The target is a bacterial DUF861 domain-containing protein.

Target sequence: MRATRDELPILFGAEPATVRGADWEGLRAMIVSLPAGTDLAPVLKGLPNDLCPCPHWGYVLKGRIRVTYAEGEEILRAGDLFYLPPGHTPLVEEDVEFVEFSRPAEHQAVLDVVERNVAAAGAA

Starting binder sequence: QSESDKKKDAEMAFALFIMLQVMKTRGPTARTIEFYAKAEEYYKDSPERFRRVMAKARKLARLSQ

Structure prediction before any mutation:
Amino acid sequence: MRATRDELPILFGAEPATVRGADWEGLRAMIVSLPAGTDLAPVLKGLPNDLCPCPHWGYVLKGRIRVTYAEGEEILRAGDLFYLPPGHTPLVEEDVEFVEFSRPAEHQAVLDVVERNVAAAGAA
Amino acid sequence: QSESDKKKDAEMAFALFIMLQVMKTRGPTARTIEFYAKAEEYYKDSPERFRRVMAKARKLARLSQ
């Protein structure tokens, strides 16, 4: 099975900030697009240490991301194969597109928190 | 209001939150102007929903570092 970016359904977001993907044989295969200036920290509140606990395996197609961990950081650039262990948050420095693979249940748990944080913002 | 509508509003608020961050970093661009216009059009018959979605996006953008 195969799909282009535009054939993959949006799991969350809207252009130009989308997580597109499908669950294939127990793995969530994704293409993620995020514009420069994106900082996801506000929508990760409530996760362990307010950081994403979902491990990511992937490859950067274009752009640059600064990934912060509890103890350090690293820069991912176009052409990098990467693994992000639990406890990370991204800051997008150049418009990024990357392929990501994650376990479906762990990834969905993060998306559910993101949606909850967005829904709860501005409440009382 | 259906679960589909609630999810769509959350996705729109998320995208507007990201566009506000882009505008803070890069200033107004064709992309941010176009997205804002599309969001206004999507909610043209529901201005109260649009105001709530924008309030959520602004709240999240204020929490950015």
């Amino acid at each position: 099975m195969r799909a282009t970016r535009d054939e993959l359904p949006i799991l969350f977001g809207a252009e130009p900030a989308t997580v597109r993907g499908a669950d294939w044989e127990g793995l969530r295969a994704m293409i993620v697009s995020l514009p420069a200036g994106t900082d996801l920290a506000p929508v990760l509140k409530g996760l362990p240490n307010d950081l994403c606990p979902c491990p990511h395996w992937g490859y950067v197609l274009k752009g640059r991301i600064r990934v912060t961990y509890a103890e350090g950081e690293e820069i991912l650039r176009a052409g990098d194969l990467f693994y992000l262990p639990p406890g990370h948050t991204p800051l997008v420095e150049e418009d990024v597109e990357f392929v990501e693979f994650s376990r479906p249940a762990e990834h969905q748990a993060v998306l559910d928190v993101v949606e909850r944080n967005v829904a709860a913002a501005g409440a009382a | 209001q259906s679960e589909s509508d609630k999810k769509k509003d959350a996705e729109m608020a998320f995208a507007l939150f990201i566009m506000l961050q882009v505008m803070k970093t890069r200033g107004p661009t064709a992309r941010t102007i176009e997205f804002y216009a599309k969001a206004e059009e999507y909610y043209k018959d529901s201005p109260e929903r649009f105001r709530r979605v924008m309030a959520k996006a602004r709240k999240l953008a204020r929490l950015s570092q």

Every structure and every effect on binding described here is a computational prediction, not a laboratory measurement.

What does Q21Y do to the starting binder? It is predicted to diminish binding sharply. Q21, in the binder's first helix, lies against target D39 and hydrogen bonds to its backbone. With tyrosine there, the model cannot place the binder reliably, perhaps because the rigid ring cannot reproduce glutamine's bond. The starting design remains the incumbent, the best so far and the base for the next mutation.

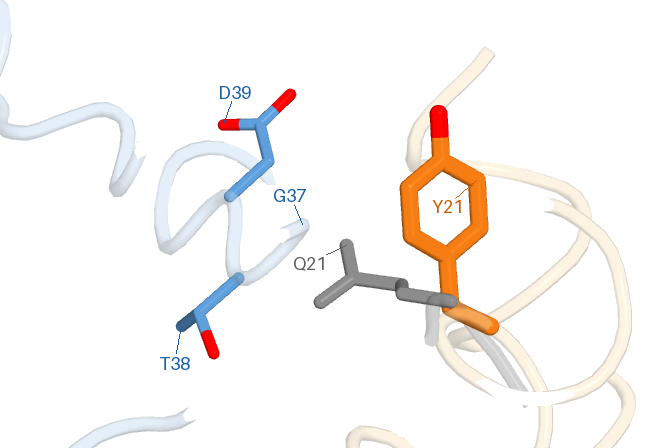
Q21Y near target G37, T38 and D39, with the old side chain in gray, the new one in orange and target residues in blue. Each close-up shows one of several predicted models, with close polar atoms joined by dashes; a bond that most other predictions lack is treated as absent in the text.

How do E11D and F17Q fare together? This design is far less likely to bind, by the model, and has no dependable bound structure. In the incumbent's first helix, E11 rests against target F12 and G13 and hydrogen bonds to the G13 backbone, while F17 covers target P42 and V43. Aspartate may be too short for that bond, and glutamine too polar for that hydrophobic patch, but either could be responsible.

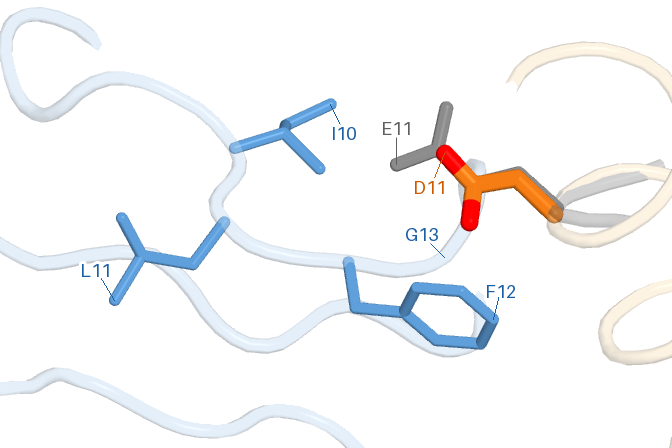
E11D beside target L11, F12 and G13, with the variant laid onto the earlier design's pose.

What about K7L with L60F? The pair is expected to hurt badly, again leaving the binding mode uncertain. Binder K7 hydrogen bonds to the backbone of target L11 and leans on target E115, and a leucine side chain cannot donate a hydrogen bond. L60, in the binder's third helix, sits among target V43, V118 and A121, where a ring may be too bulky.

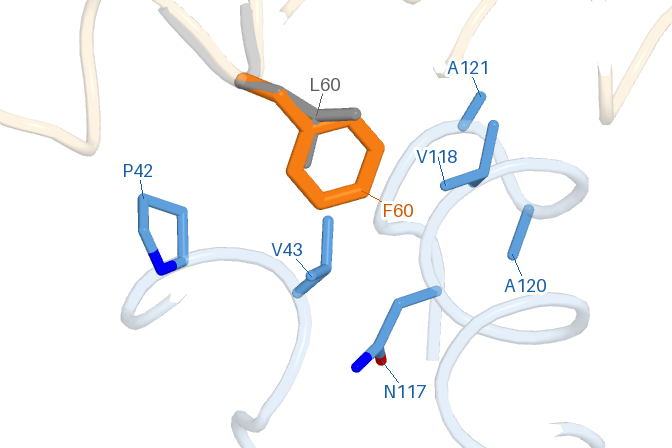
L60F among target P42, V43, V118 and A121.

What happens with F14S? Predicted binding falls steeply. F14, in the binder's first helix, nestles among target F12, G13, L40, V43, V114 and V118. A small, polar serine would leave this largely hydrophobic pocket unfilled, which probably explains why no convincing complex emerges.

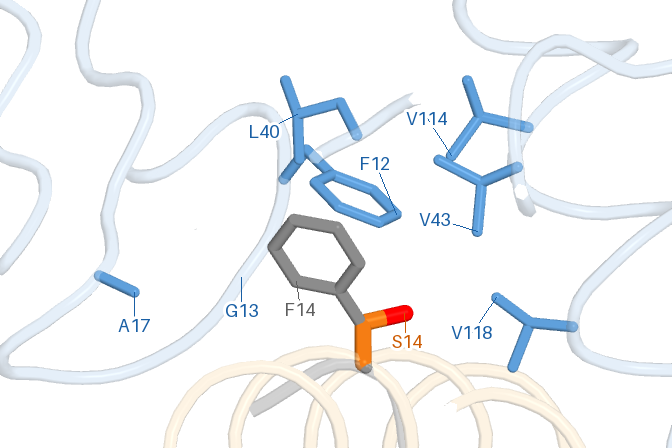
F14S amid target F12, L40, V43, V114 and V118.

How does the binder respond to T25L? It is predicted to bind more tightly. Near the end of the first helix, threonine touches target G37, whereas leucine contacts the neighboring A36. A longer, nonpolar side chain plausibly suits alanine's methyl group, and leucine also favors helices more than threonine does. This design becomes the incumbent.

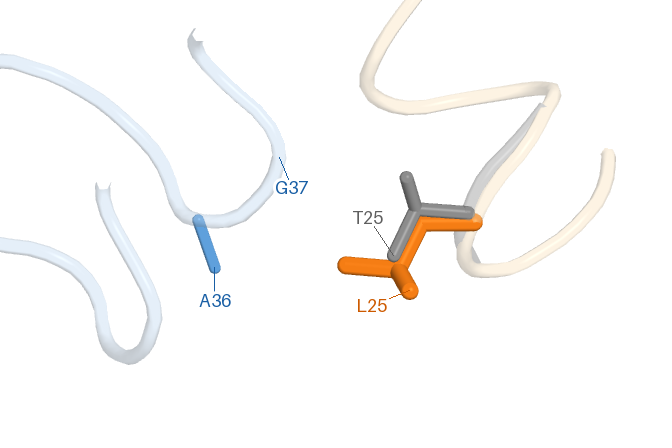
T25L beside target A36 and G37.

What comes of A13V? The mutation is expected to hurt. Binder A13 only grazes target V118, and valine makes fuller contact, while binder S64 gains target P42. However, the binder loses contacts from K7 to target E115 and from A10 to target V118, along with K56's hydrogen bond to the target A121 backbone. The extra bulk may nudge the binder out of position.

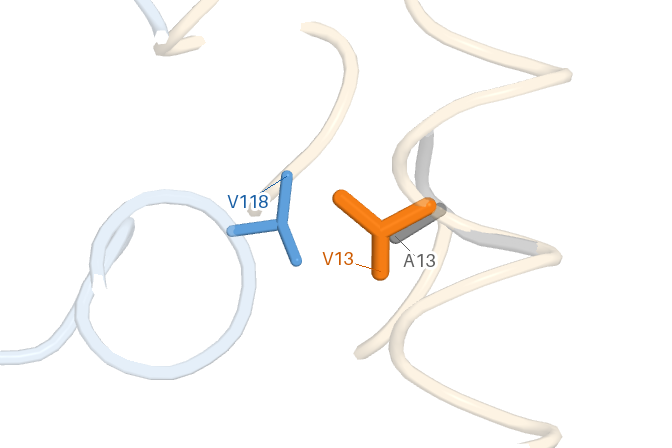
A13V next to target V118.

And A13F combined with K59L? The model predicts weaker binding. The new ring reaches target V118, A121 and G122, but binder position 59 lets go of A121. Despite gains at target G37 and A124, binder K7, A10 and E11 lose their contacts with target E115, V118 and F12, respectively. The K7 and A10 losses echo A13V, suggesting that position 13 prefers a small residue, though K59L may contribute.

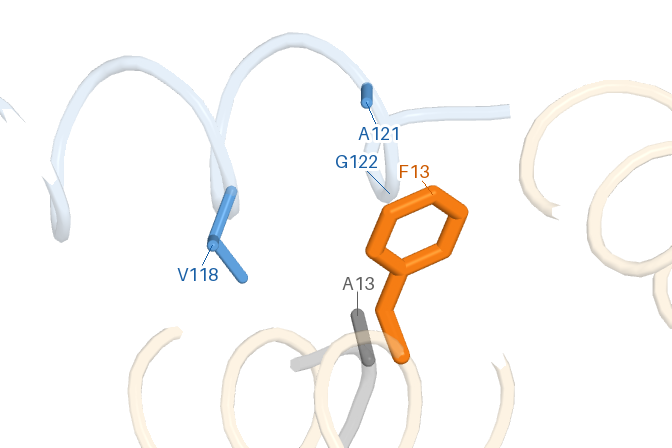
A13F with target V118, A121 and G122.

Where do F17M and L63Q lead? Together they are predicted to boost binding. Binder M17 keeps target V43 but gives up target P42, which binder L60 now touches and Q63 still contacts, as leucine did. Binder F14 loses target V118, and K56 loses its bond to the target A121 backbone. Flexible, nonpolar methionine may let the helices settle differently, but neither mutation can be credited alone. Both join the incumbent.

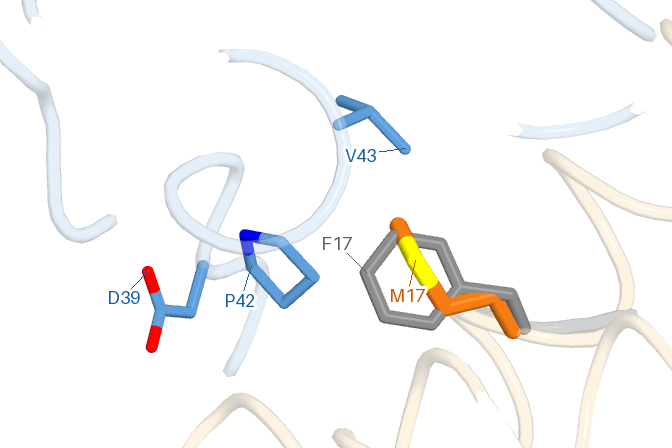
F17M near target D39, P42 and V43.

Does K59R change anything? Predicted binding stays about the same. In the incumbent, this third-helix lysine only brushes target A121, G122 and A124. Arginine keeps the positive charge, lies against A121 and hydrogen bonds to its backbone. The new bond brings no clear benefit, possibly because water competes for it at the interface's edge, and the incumbent keeps lysine.

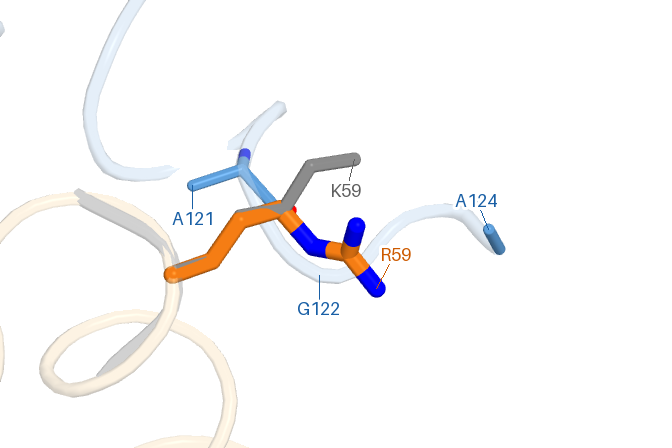
K59R near target A121, G122 and A124.

What is the effect of A15I? It is predicted to diminish binding. Binder A15, in the first helix, makes only glancing contact with target A14, while isoleucine meets target G13, A14 and A17. Meanwhile binder F14 loses G13 and binder I18 loses A17. The branched side chain seems to displace its neighbors from this target loop.

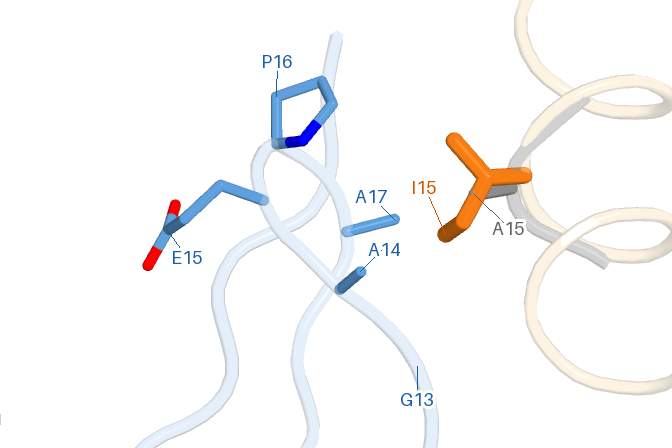
A15I against the target loop from G13 to A17.

How does L25I paired with R31G turn out? By the model, the design is less likely to bind. Binder I25 only skims target G37, where leucine contacted A36. In the binder's second helix, glycine gives up R31's contact with target P16 and its salt bridge to target D95, although binder F35 picks up P16. Either loss could matter, as could glycine's tendency to loosen a helix.

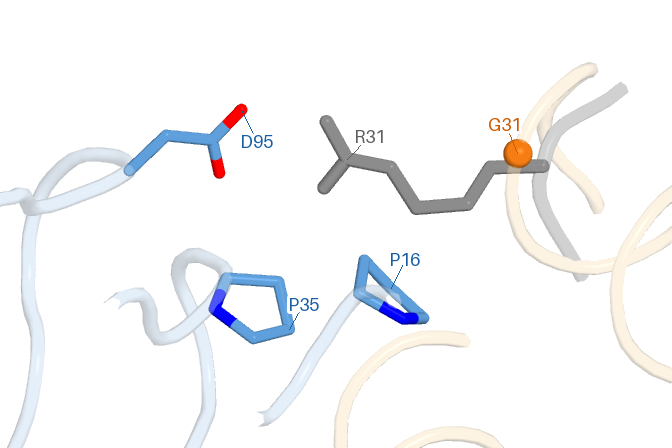
R31G with target P16, P35 and D95.

What follows from A10V? The binder is predicted to bind more weakly. A10, early in its first helix, touches target V118, and valine adds target F12, E115 and A119. Other contacts appear too, including a salt bridge from binder R26 to target D95. Yet binder K7 loses both its bond to the target L11 backbone and its contact with E115, which may outweigh those gains.

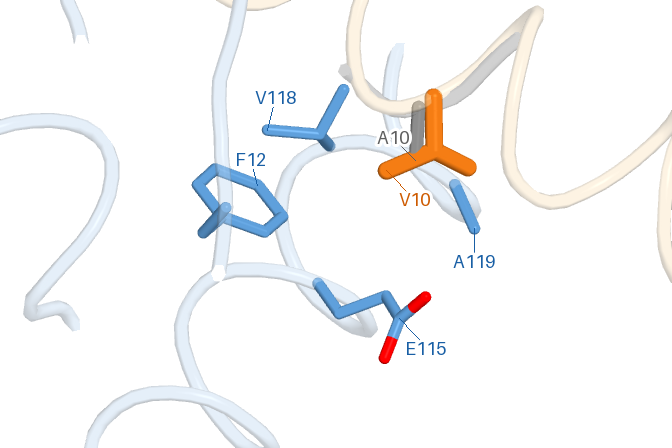
A10V among target F12, E115, V118 and A119.

What if F35Y and L60Y come together? They are expected to hurt severely. Binder F35 rests against target E15, which tyrosine scarcely reaches. Binder Y60 keeps target P42, V43 and V118 and hydrogen bonds to the target N117 backbone, but loses target A121, while binder F14 is parted from V43. Both designs with a ring at position 60 fare very poorly, hinting at crowding, though each carries a second mutation.

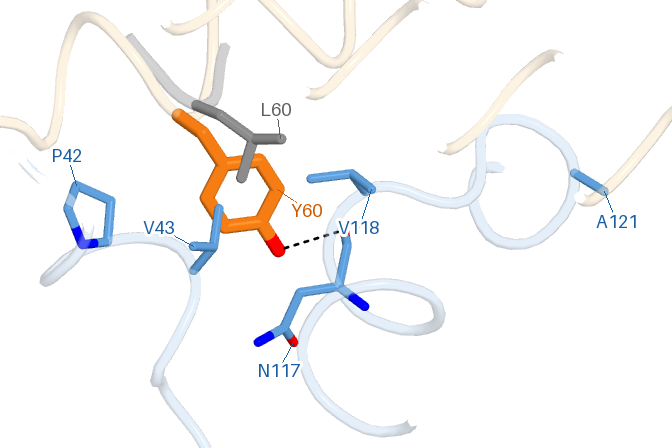
L60Y among target P42, V43, N117, V118 and A121.

How does I18T play out? Weaker binding is predicted. Binder I18 spans target A17, P35 and T38, and the smaller, more polar threonine no longer reaches P35. Binder A15, M19 and Q21 gain contacts, but binder F14 loses target G13 and V114. Isoleucine's hydrophobic bulk probably both fills its own site and helps seat F14.

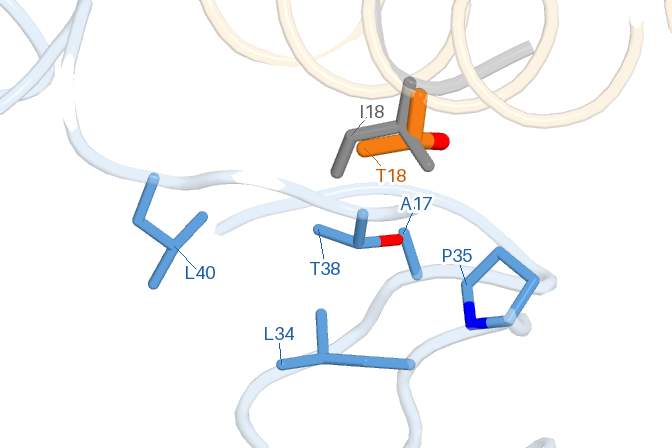
I18T near target A17, P35 and T38.

What do M12I and K56A bring? The combination is predicted to boost binding. Binder position 12 has no lasting target contact with either side chain. In the third helix, A56 still touches target A121 but lacks lysine's hydrogen bond to the target A119 backbone, and binder L60 loses target V43. These contacts do not explain the gain, and the two mutations' effects cannot be separated. Both are carried into the new incumbent.

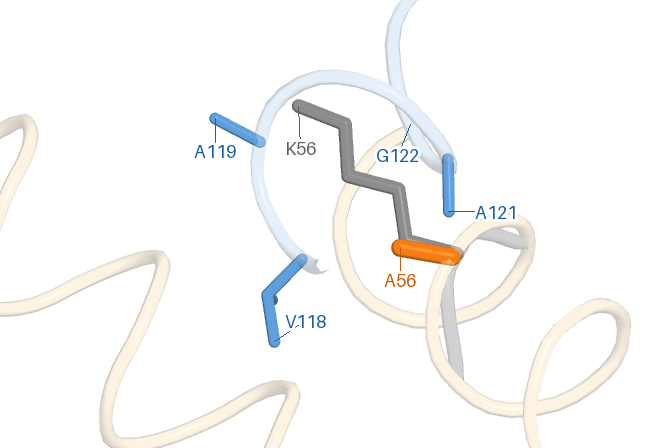
K56A near target V118, A119, A121 and G122.

Does R58E make a difference? Predicted binding is essentially unchanged. The mutation reverses a charge in the binder's third helix, but neither side chain stays in contact with the target, which likely explains the indifference. The incumbent keeps arginine.

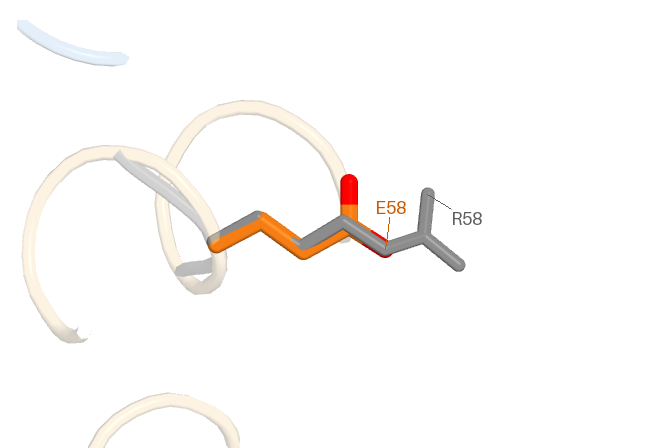
R58E, with no target residue close enough to be drawn.

What about S4A? The model finds the binder about as likely to bind as before. This position, at the start of the first helix, does not engage the target as either serine or alanine, so the incumbent stands.

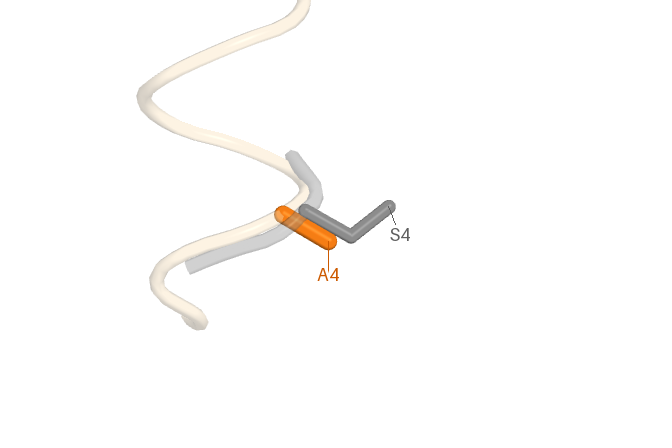
S4A, with no target residue near enough to show.

The best design overall carries M12I, F17M, T25L, K56A and L63Q. It is predicted to bind far more tightly than the start, with a confidently modelled interface.

Final binder sequence: QSESDKKKDAEIAFALMIMLQVMKLRGPTARTIEFYAKAEEYYKDSPERFRRVMAAARKLARQSQ

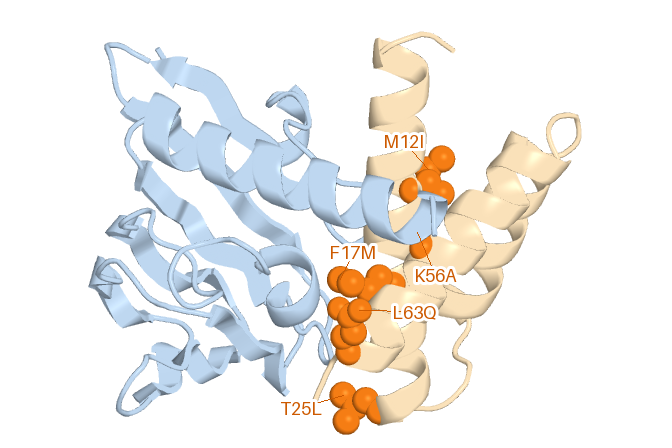
The final complex, with the target in pale blue, the binder in pale orange and the side chains that differ from the start as orange spheres.

So what does this target want from a binder? The predictions favor a first helix with well-fitted hydrophobic side chains: phenylalanine at 14 in the pocket around target F12, L40, V43 and V114, isoleucine at 18 against target A17, P35 and T38, and leucine at 25 beside target A36. Methionine at 17 and leucine at 60 cover the patch formed by target V43, P42 and V118, though the evidence for both comes from paired mutations.

Around that core, the favored design keeps polar side chains that reach the target's backbone: K7 to target L11, E11 to target G13 and Q21 to target D39. Binder R26 and R31 form salt bridges with target D95, and Q63 hydrogen bonds to target K45. Of these positions, only 21 is tested alone.

The predictions argue against enlarging the binder's alanines at 10, 13 and 15, against small polar residues at 14 and 18, and against rings at 21 and, less certainly, 60. A bigger side chain that gains contacts of its own often costs its neighbors theirs, so each mutation is best judged across the whole interface.